# Nanobody variants against a Magnetococcaceae carrier domain-containing protein

Target sequence: MQQATIAAILAEAITELNRQLPAESRLQSQDSETILVGEGGVLDSLSLITLFVAVEEQLQEQLDLSLSLLDAMADEGNMAHFHTLGRLTQWLVEQA

Starting nanobody, numbered sequentially along the chain: EVQLVESGGGLVQAGGSLRLSCVASGITVRTSLLAWYRQPPGNERDWVATIQRGVLIYADSVKGRFTVSRDNAKNTLYLQMNSLEPEDTATYYCWDFRKKIWGQGTLVTVSS

Predicted starting complex, target first:
């Protein structure tokens, strides 16, 4: 099930990111409404880059899916897909 | 083998300018996710700026003063540093986020 695999990849990447962050900078939740990018989000630019690279590595390793998430987010019309964890999960399922 | 080699560091007076270079081999600077970091004396490495293709992202402390650019023909990443302050004193490093490779660093000293 590609959706379950993608959800697990995102969850593990967030868990690893939080381990590297001071407690006050961590993502406090991992549900579909968790904000990753944009207004209301808590991740700084370096944290987002770190998260995206970790996800890219696992997408390639587990699903043979080659993506640059930073490039994809910068493409016109794609920013909204990166707003929340749920939006990004669904968008990634569509790419697989 | 991936290598990143920084150069261009030196002693400069406050208010001055310096341009750092990072020559890459084993990767293509045009498409790589690359960053500049700096390590002030006695401190941990701090992120400065990142470039991926047309995306440029800067730390708040350097916005407006530092500019990242690249020369794809020379496979080289640049950091133009203007309006330097003593707190910019550090060893500056290139980093490749995906290959997880550091350069050896180049020392920048900003005197008051």
């Amino acid at each position: 099930m590609q959706q379950a695999t993608i959800a697990a990849i995102l969850a593990e990447a967030i868990t690893e990111l939080n381990r590297q962050l001071p407690a006050e900078s961590r993502l406090q939740s991992q549900d579909s409404e968790t904000i990753l990018v944009g207004e209301g989000g808590v991740l700084d630019s370096l944290s987002l880059i770190t998260l995206f690279v970790a996800v890219e590595e696992q997408l390639q390793e587990q699903l043979d899916l080659s993506l640059s998430l930073l490039d994809a987010m910068a493409d016109e019309g794609n920013m909204a897909h990166f707003h929340t964890l749920g939006r990004l999960t669904q968008w990634l399922v569509e790419q697989a | 083998e991936v290598q990143l080699v920084e150069s261009g560091g030196g002693l400069v007076q406050a208010g001055g300018s310096l341009r750092l270079s990072c020559v890459a081999s084993g990767i293509t600077v045009r498409t790589s996710l690359l960053a500049w970091y700096r390590q002030p004396p006695g401190n941990e490495r701090d992120w400065v700026a990142t470039i991926q293709r047309g995306v440029l992202i800067y730390a708040d402390s350097v916005k407006g003063r530092f500019t990242v650019s690249r020369d794809n023909a020379k496979n080289t990443l640049y950091l133009q540093m203007n309006s330097l302050e003593p707190e910019d004193t550090a060893t500056y490093y290139c980093w490749d986020f995906r290959k997880k490779i550091w350069g050896q660093g180049t020392l920048v000293t900003v005197s008051s």

Every structure and binding effect described here is a computational prediction, not a measurement.

## L33F+F97Y

In the starting nanobody, Leu33 of CDR1 grazes the target's Ile49, Val53 and Leu70, while Phe97 of CDR3 rests on target Leu46 and Ile49. Calculations indicate that L33F+F97Y strongly disfavors complex formation. No reliable pose emerges. Added bulk or a buried hydroxyl may disturb this hydrophobic patch, but the two changes cannot be separated.

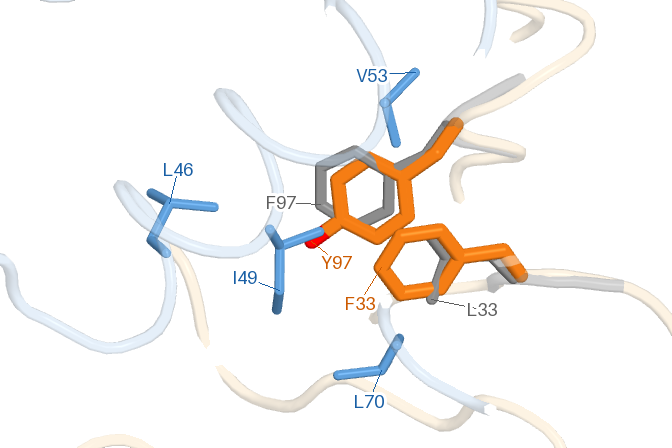
L33F+F97Y laid onto the earlier pose near target Leu46, Ile49, Val53 and Leu70, with old side chains gray, new ones orange and target residues blue. The close-ups each come from a single predicted structure, whose polar contacts are dashed; a bond that most other predictions lack is treated as absent in the text.

## V55L+F97H

Val55 in CDR2 lies against target Leu70, and Phe97 against target Leu46 and Ile49. With V55L+F97H, predicted affinity is roughly preserved. Leu55 still meets Leu70, His97 keeps only Ile49, and the binder's Leu33 settles against Leu70, perhaps offsetting the lost contact. The starting nanobody remains the working design.

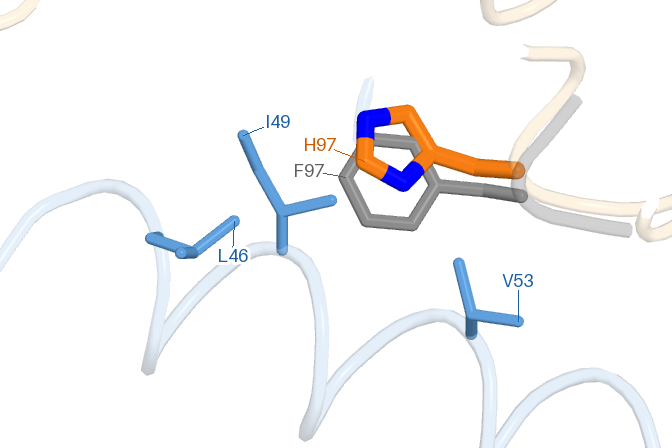
F97H beside target Leu46, Ile49 and Val53.

## Q52K

Gln52 in CDR2 touches target Leu70 and Asp71, hydrogen bonding to the latter. For Q52K, we expect binding to be far weaker than the working design's. The complex cannot be placed with confidence. Although lysine complements the aspartate's charge, it may be too long for a close hydrogen-bonding site.

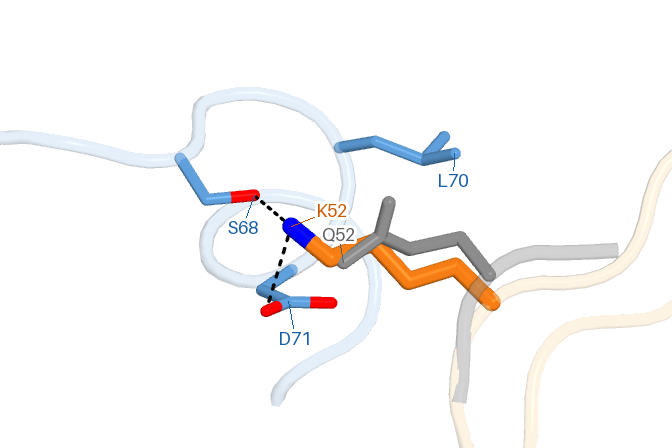
Q52K beside target Ser68, Leu70 and Asp71.

## R53V

Arg53 in CDR2 leans on target Asp71. As a result of R53V, much of the predicted affinity is lost. The model finds no convincing arrangement, plausibly because valine offers no polar group to the carboxylate.

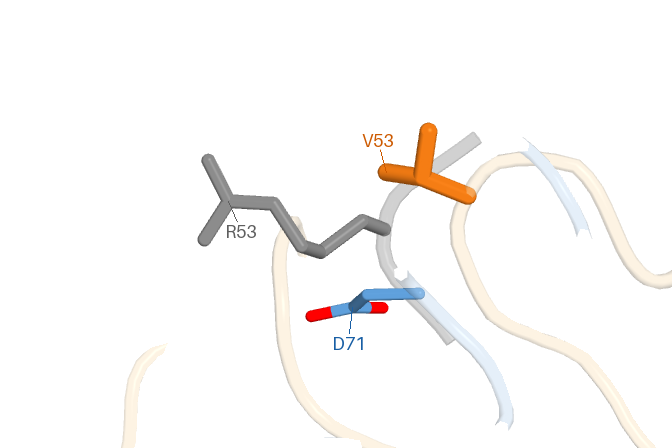
R53V beside target Asp71.

## K100N

Lys100 in CDR3 forms a salt bridge with target Glu57. K100N renders the modelled binder much less potent. Its placement becomes uncertain, suggesting that a short, neutral amide cannot replace lysine's reach and charge.

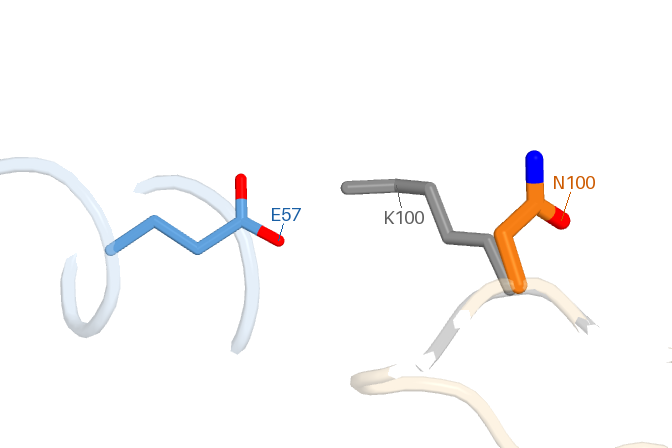
K100N laid onto the earlier pose near target Glu57.

## R53N

The binder's Arg53 contacts target Asp71 without a hydrogen bond. The R53N variant is predicted to associate more readily than the working design. Asn53 keeps the contact and adds a hydrogen bond to Asp71, so a well-placed donor seems more useful here than positive charge. R53N enters the working design.

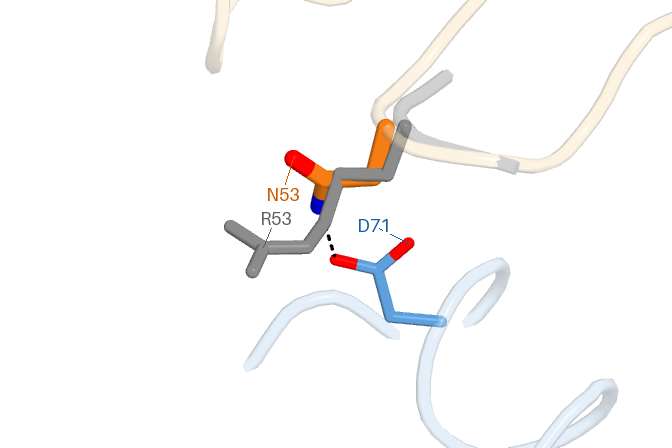
R53N beside target Asp71.

## V55A

The binder's Val55 supplies a nonpolar contact with target Leu70. Calculations indicate that V55A disfavors complex formation. Ala55 makes no lasting contact, and the binder's Asn53 loses its hydrogen bond to target Asp71, although Leu33 of CDR1 now meets Leu70. Valine's bulk probably both covers Leu70 and steadies the loop.

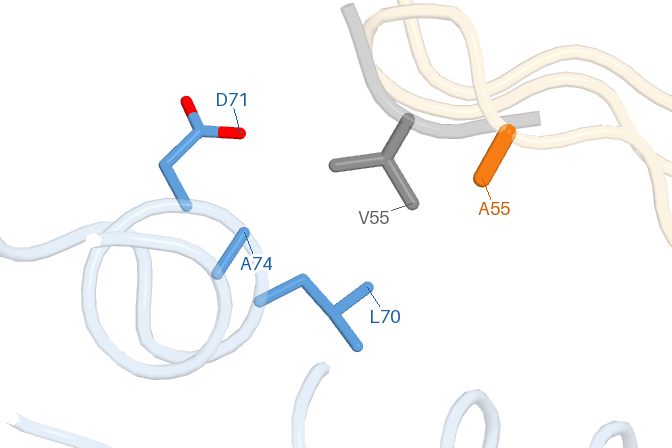
V55A beside target Leu70, Asp71 and Ala74.

## N53Y+R98P

Asn53 hydrogen bonds to target Asp71, and Arg98 in CDR3 pairs with target Glu56. With N53Y+R98P, predicted affinity falls sharply. No dependable structure results. Proline removes the charge and constrains the backbone, while tyrosine replaces a compact amide with a large ring; either could be responsible.

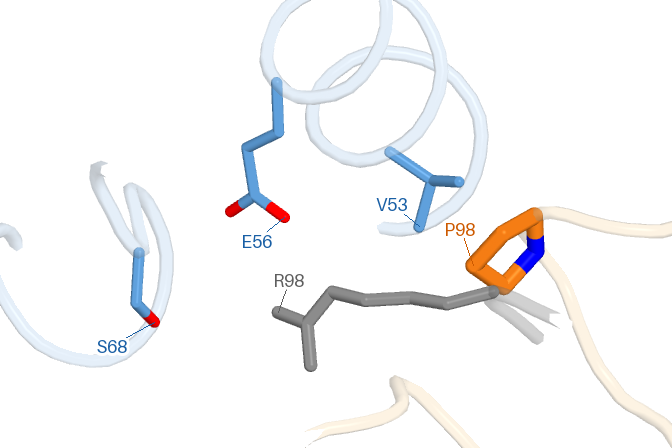
R98P beside target Val53, Glu56 and Ser68.

## N53I+F97Y

The binder's Asn53 engages target Asp71, while Phe97 covers target Leu46 and Ile49. For N53I+F97Y, we expect much weaker binding than the working design's. The pose is unresolved. Isoleucine resembles the valine that fares poorly at position 53, so this result need not reflect the tyrosine.

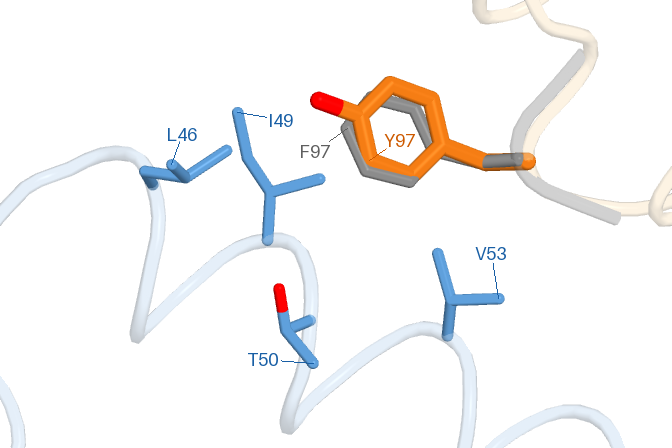
F97Y beside target Leu46, Ile49, Thr50 and Val53.

## Q52H+N53R

In the working design, Gln52 hydrogen bonds to target Ser68 and Asp71, and Asn53 also bonds to Asp71. As a result of Q52H+N53R, predicted affinity is lost. No trustworthy pose is found. Restoring arginine undoes the earlier gain, which leaves histidine's own effect unclear.

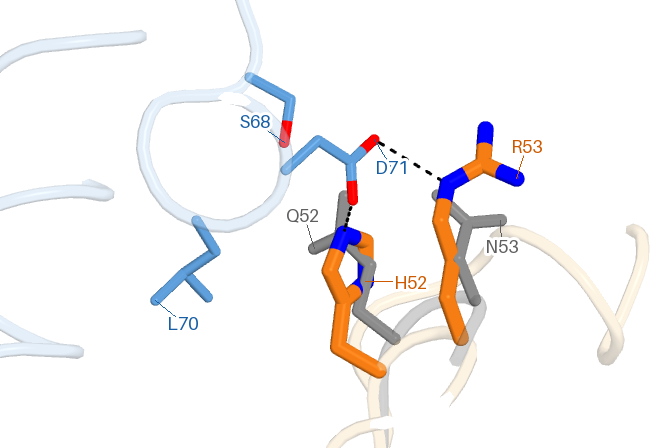
Q52H+N53R beside target Ser68, Leu70 and Asp71.

## F97L

The ring of the binder's Phe97 spans target Leu46 and Ile49. F97L renders the nanobody far less potent in the calculations. The complex has no well-supported geometry. Since histidine is tolerated alongside V55L, a flat ring may matter more here than hydrophobicity alone.

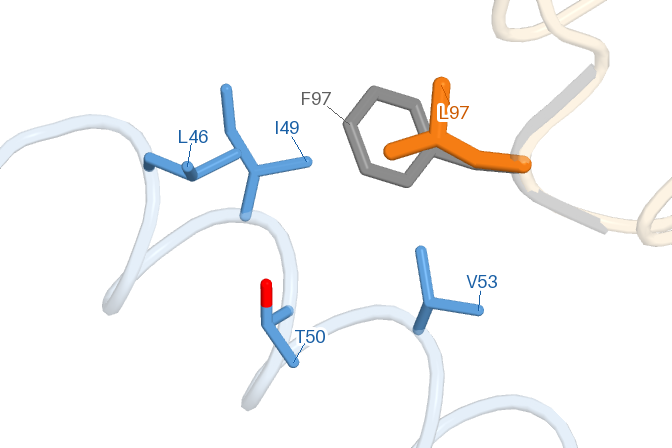
F97L laid onto the earlier pose near target Leu46, Ile49, Thr50 and Val53.

## Q52S

The binder's Gln52 lies against target Asp71 and hydrogen bonds to both it and Ser68. The Q52S variant is predicted to associate more readily than the working design. Ser52 keeps only the bond to Asp71, which gains another from the backbone of the binder's Gly54 and loses that from Asn53. The smaller side chain may let the loop fit more closely around the carboxylate. Q52S joins R53N in the working design.

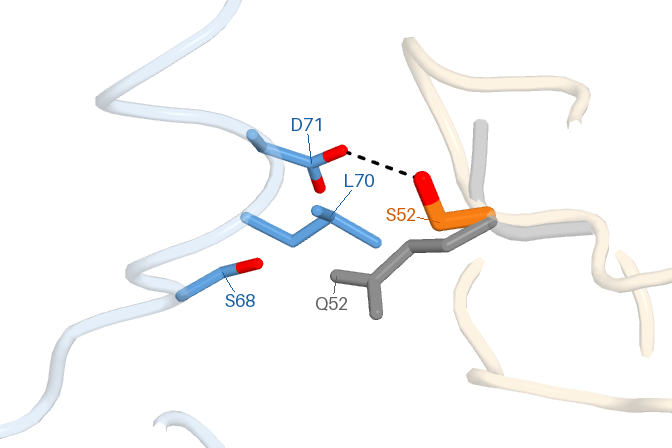
Q52S beside target Ser68, Leu70 and Asp71.

## R98N

The binder's Arg98 makes a salt bridge with target Glu56 and a hydrogen bond to target Ser68. Calculations indicate that R98N strongly disfavors complex formation. No credible pose remains, probably because asparagine lacks both the charge and the length to serve these two partners.

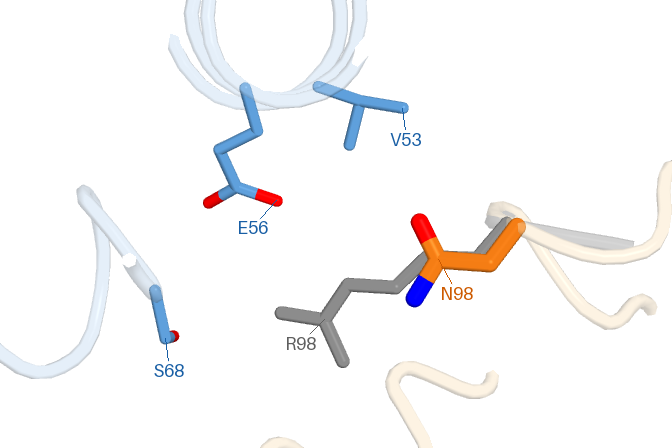
R98N laid onto the earlier pose near target Val53, Glu56 and Ser68.

## N53D

The binder's Asn53 now only brushes target Asp71. With N53D, predicted affinity drops steeply. Asp53 makes the same marginal contact, so the contacts do not explain the loss. Repulsion between neighboring carboxylates is a likely cause, since it needs no direct touch.

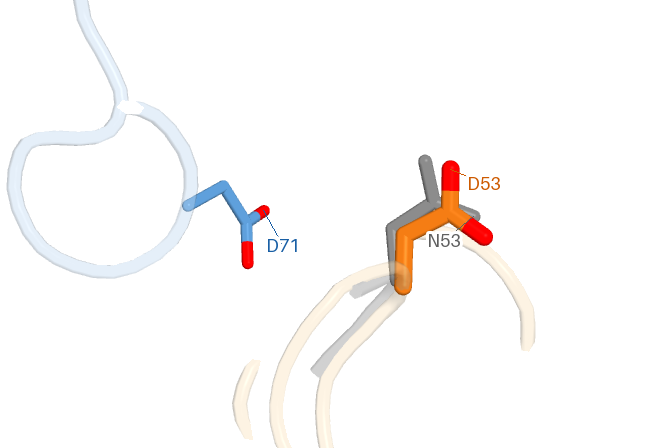
N53D beside target Asp71.

## S52N+I57F

Ser52 hydrogen bonds to target Asp71, while Ile57 in CDR2 skims target Ser45, Ile49 and Leu70. For S52N+I57F, we expect weaker binding than the working design's. Asn52 keeps the bond and reaches Leu70, Phe57 rests on Ser45 and Ile49, and the binder's Leu33 meets Leu70. However, the binder's framework Trp47 leaves Ser45, Val55 leaves Leu70, and the Gly54 backbone loses its bond to Asp71. The larger pair appears to gain contacts by displacing established ones.

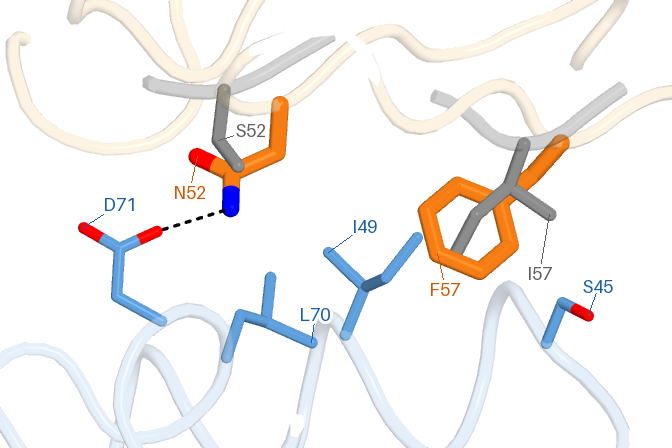
S52N+I57F beside target Ser45, Ile49, Leu70 and Asp71.

## G54R+I57L

Gly54 in CDR2 bonds to target Asp71 through its backbone, and Ile57 lies only loosely against target Ser45, Ile49 and Leu70. As a result of G54R+I57L, predicted affinity is gained. Arg54 retains the backbone bond, lies along Asp71 and forms a salt bridge with target Asp75, while Leu57 fits against Ile49. Either addition may help, apparently without displacing its neighbors, and both are carried forward.

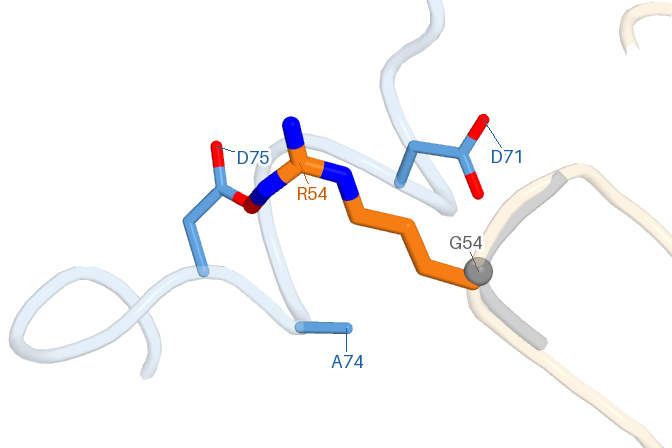
G54R beside target Asp71, Ala74 and Asp75.

## The resulting design

The best design combines Q52S+R53N+G54R+I57L, all in CDR2. It is predicted to bind far better than the starting nanobody, although confidence in its modelled interface is moderate.

Final sequence: EVQLVESGGGLVQAGGSLRLSCVASGITVRTSLLAWYRQPPGNERDWVATISNRVLLYADSVKGRFTVSRDNAKNTLYLQMNSLEPEDTATYYCWDFRKKIWGQGTLVTVSS

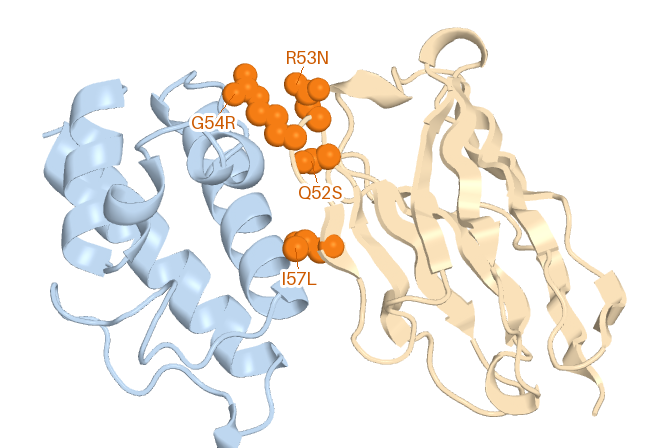
The whole final complex, with the target pale blue, the binder pale orange and side chains that differ from the start as orange spheres.

## What the target asks of a binder

The predictions favor nonpolar cover for the target's Leu46, Ile49 and Leu70. The binder supplies it through Trp47, Thr50, Val55, Leu57 and Phe97. Position 97 appears to need a ring, and position 55 more bulk than alanine. Tyrosine at 97 and phenylalanine at 33 or 57 occur only in unfavorable pairs, so their individual effects are unknown.

Around this patch, the predictions favor long, positive side chains facing the target's acids: Arg98 for Glu56, Lys100 for Glu57 and, less certainly, Arg54 for Asp75. Target Asp71 instead seems best served by compact, neutral donors, namely the binder's Ser52 and the backbone at 54, with Asn53 nearby. The predictions argue against lysine at 52, valine or aspartate at 53, leucine at 97, and replacing the charge at 98 or 100 with asparagine.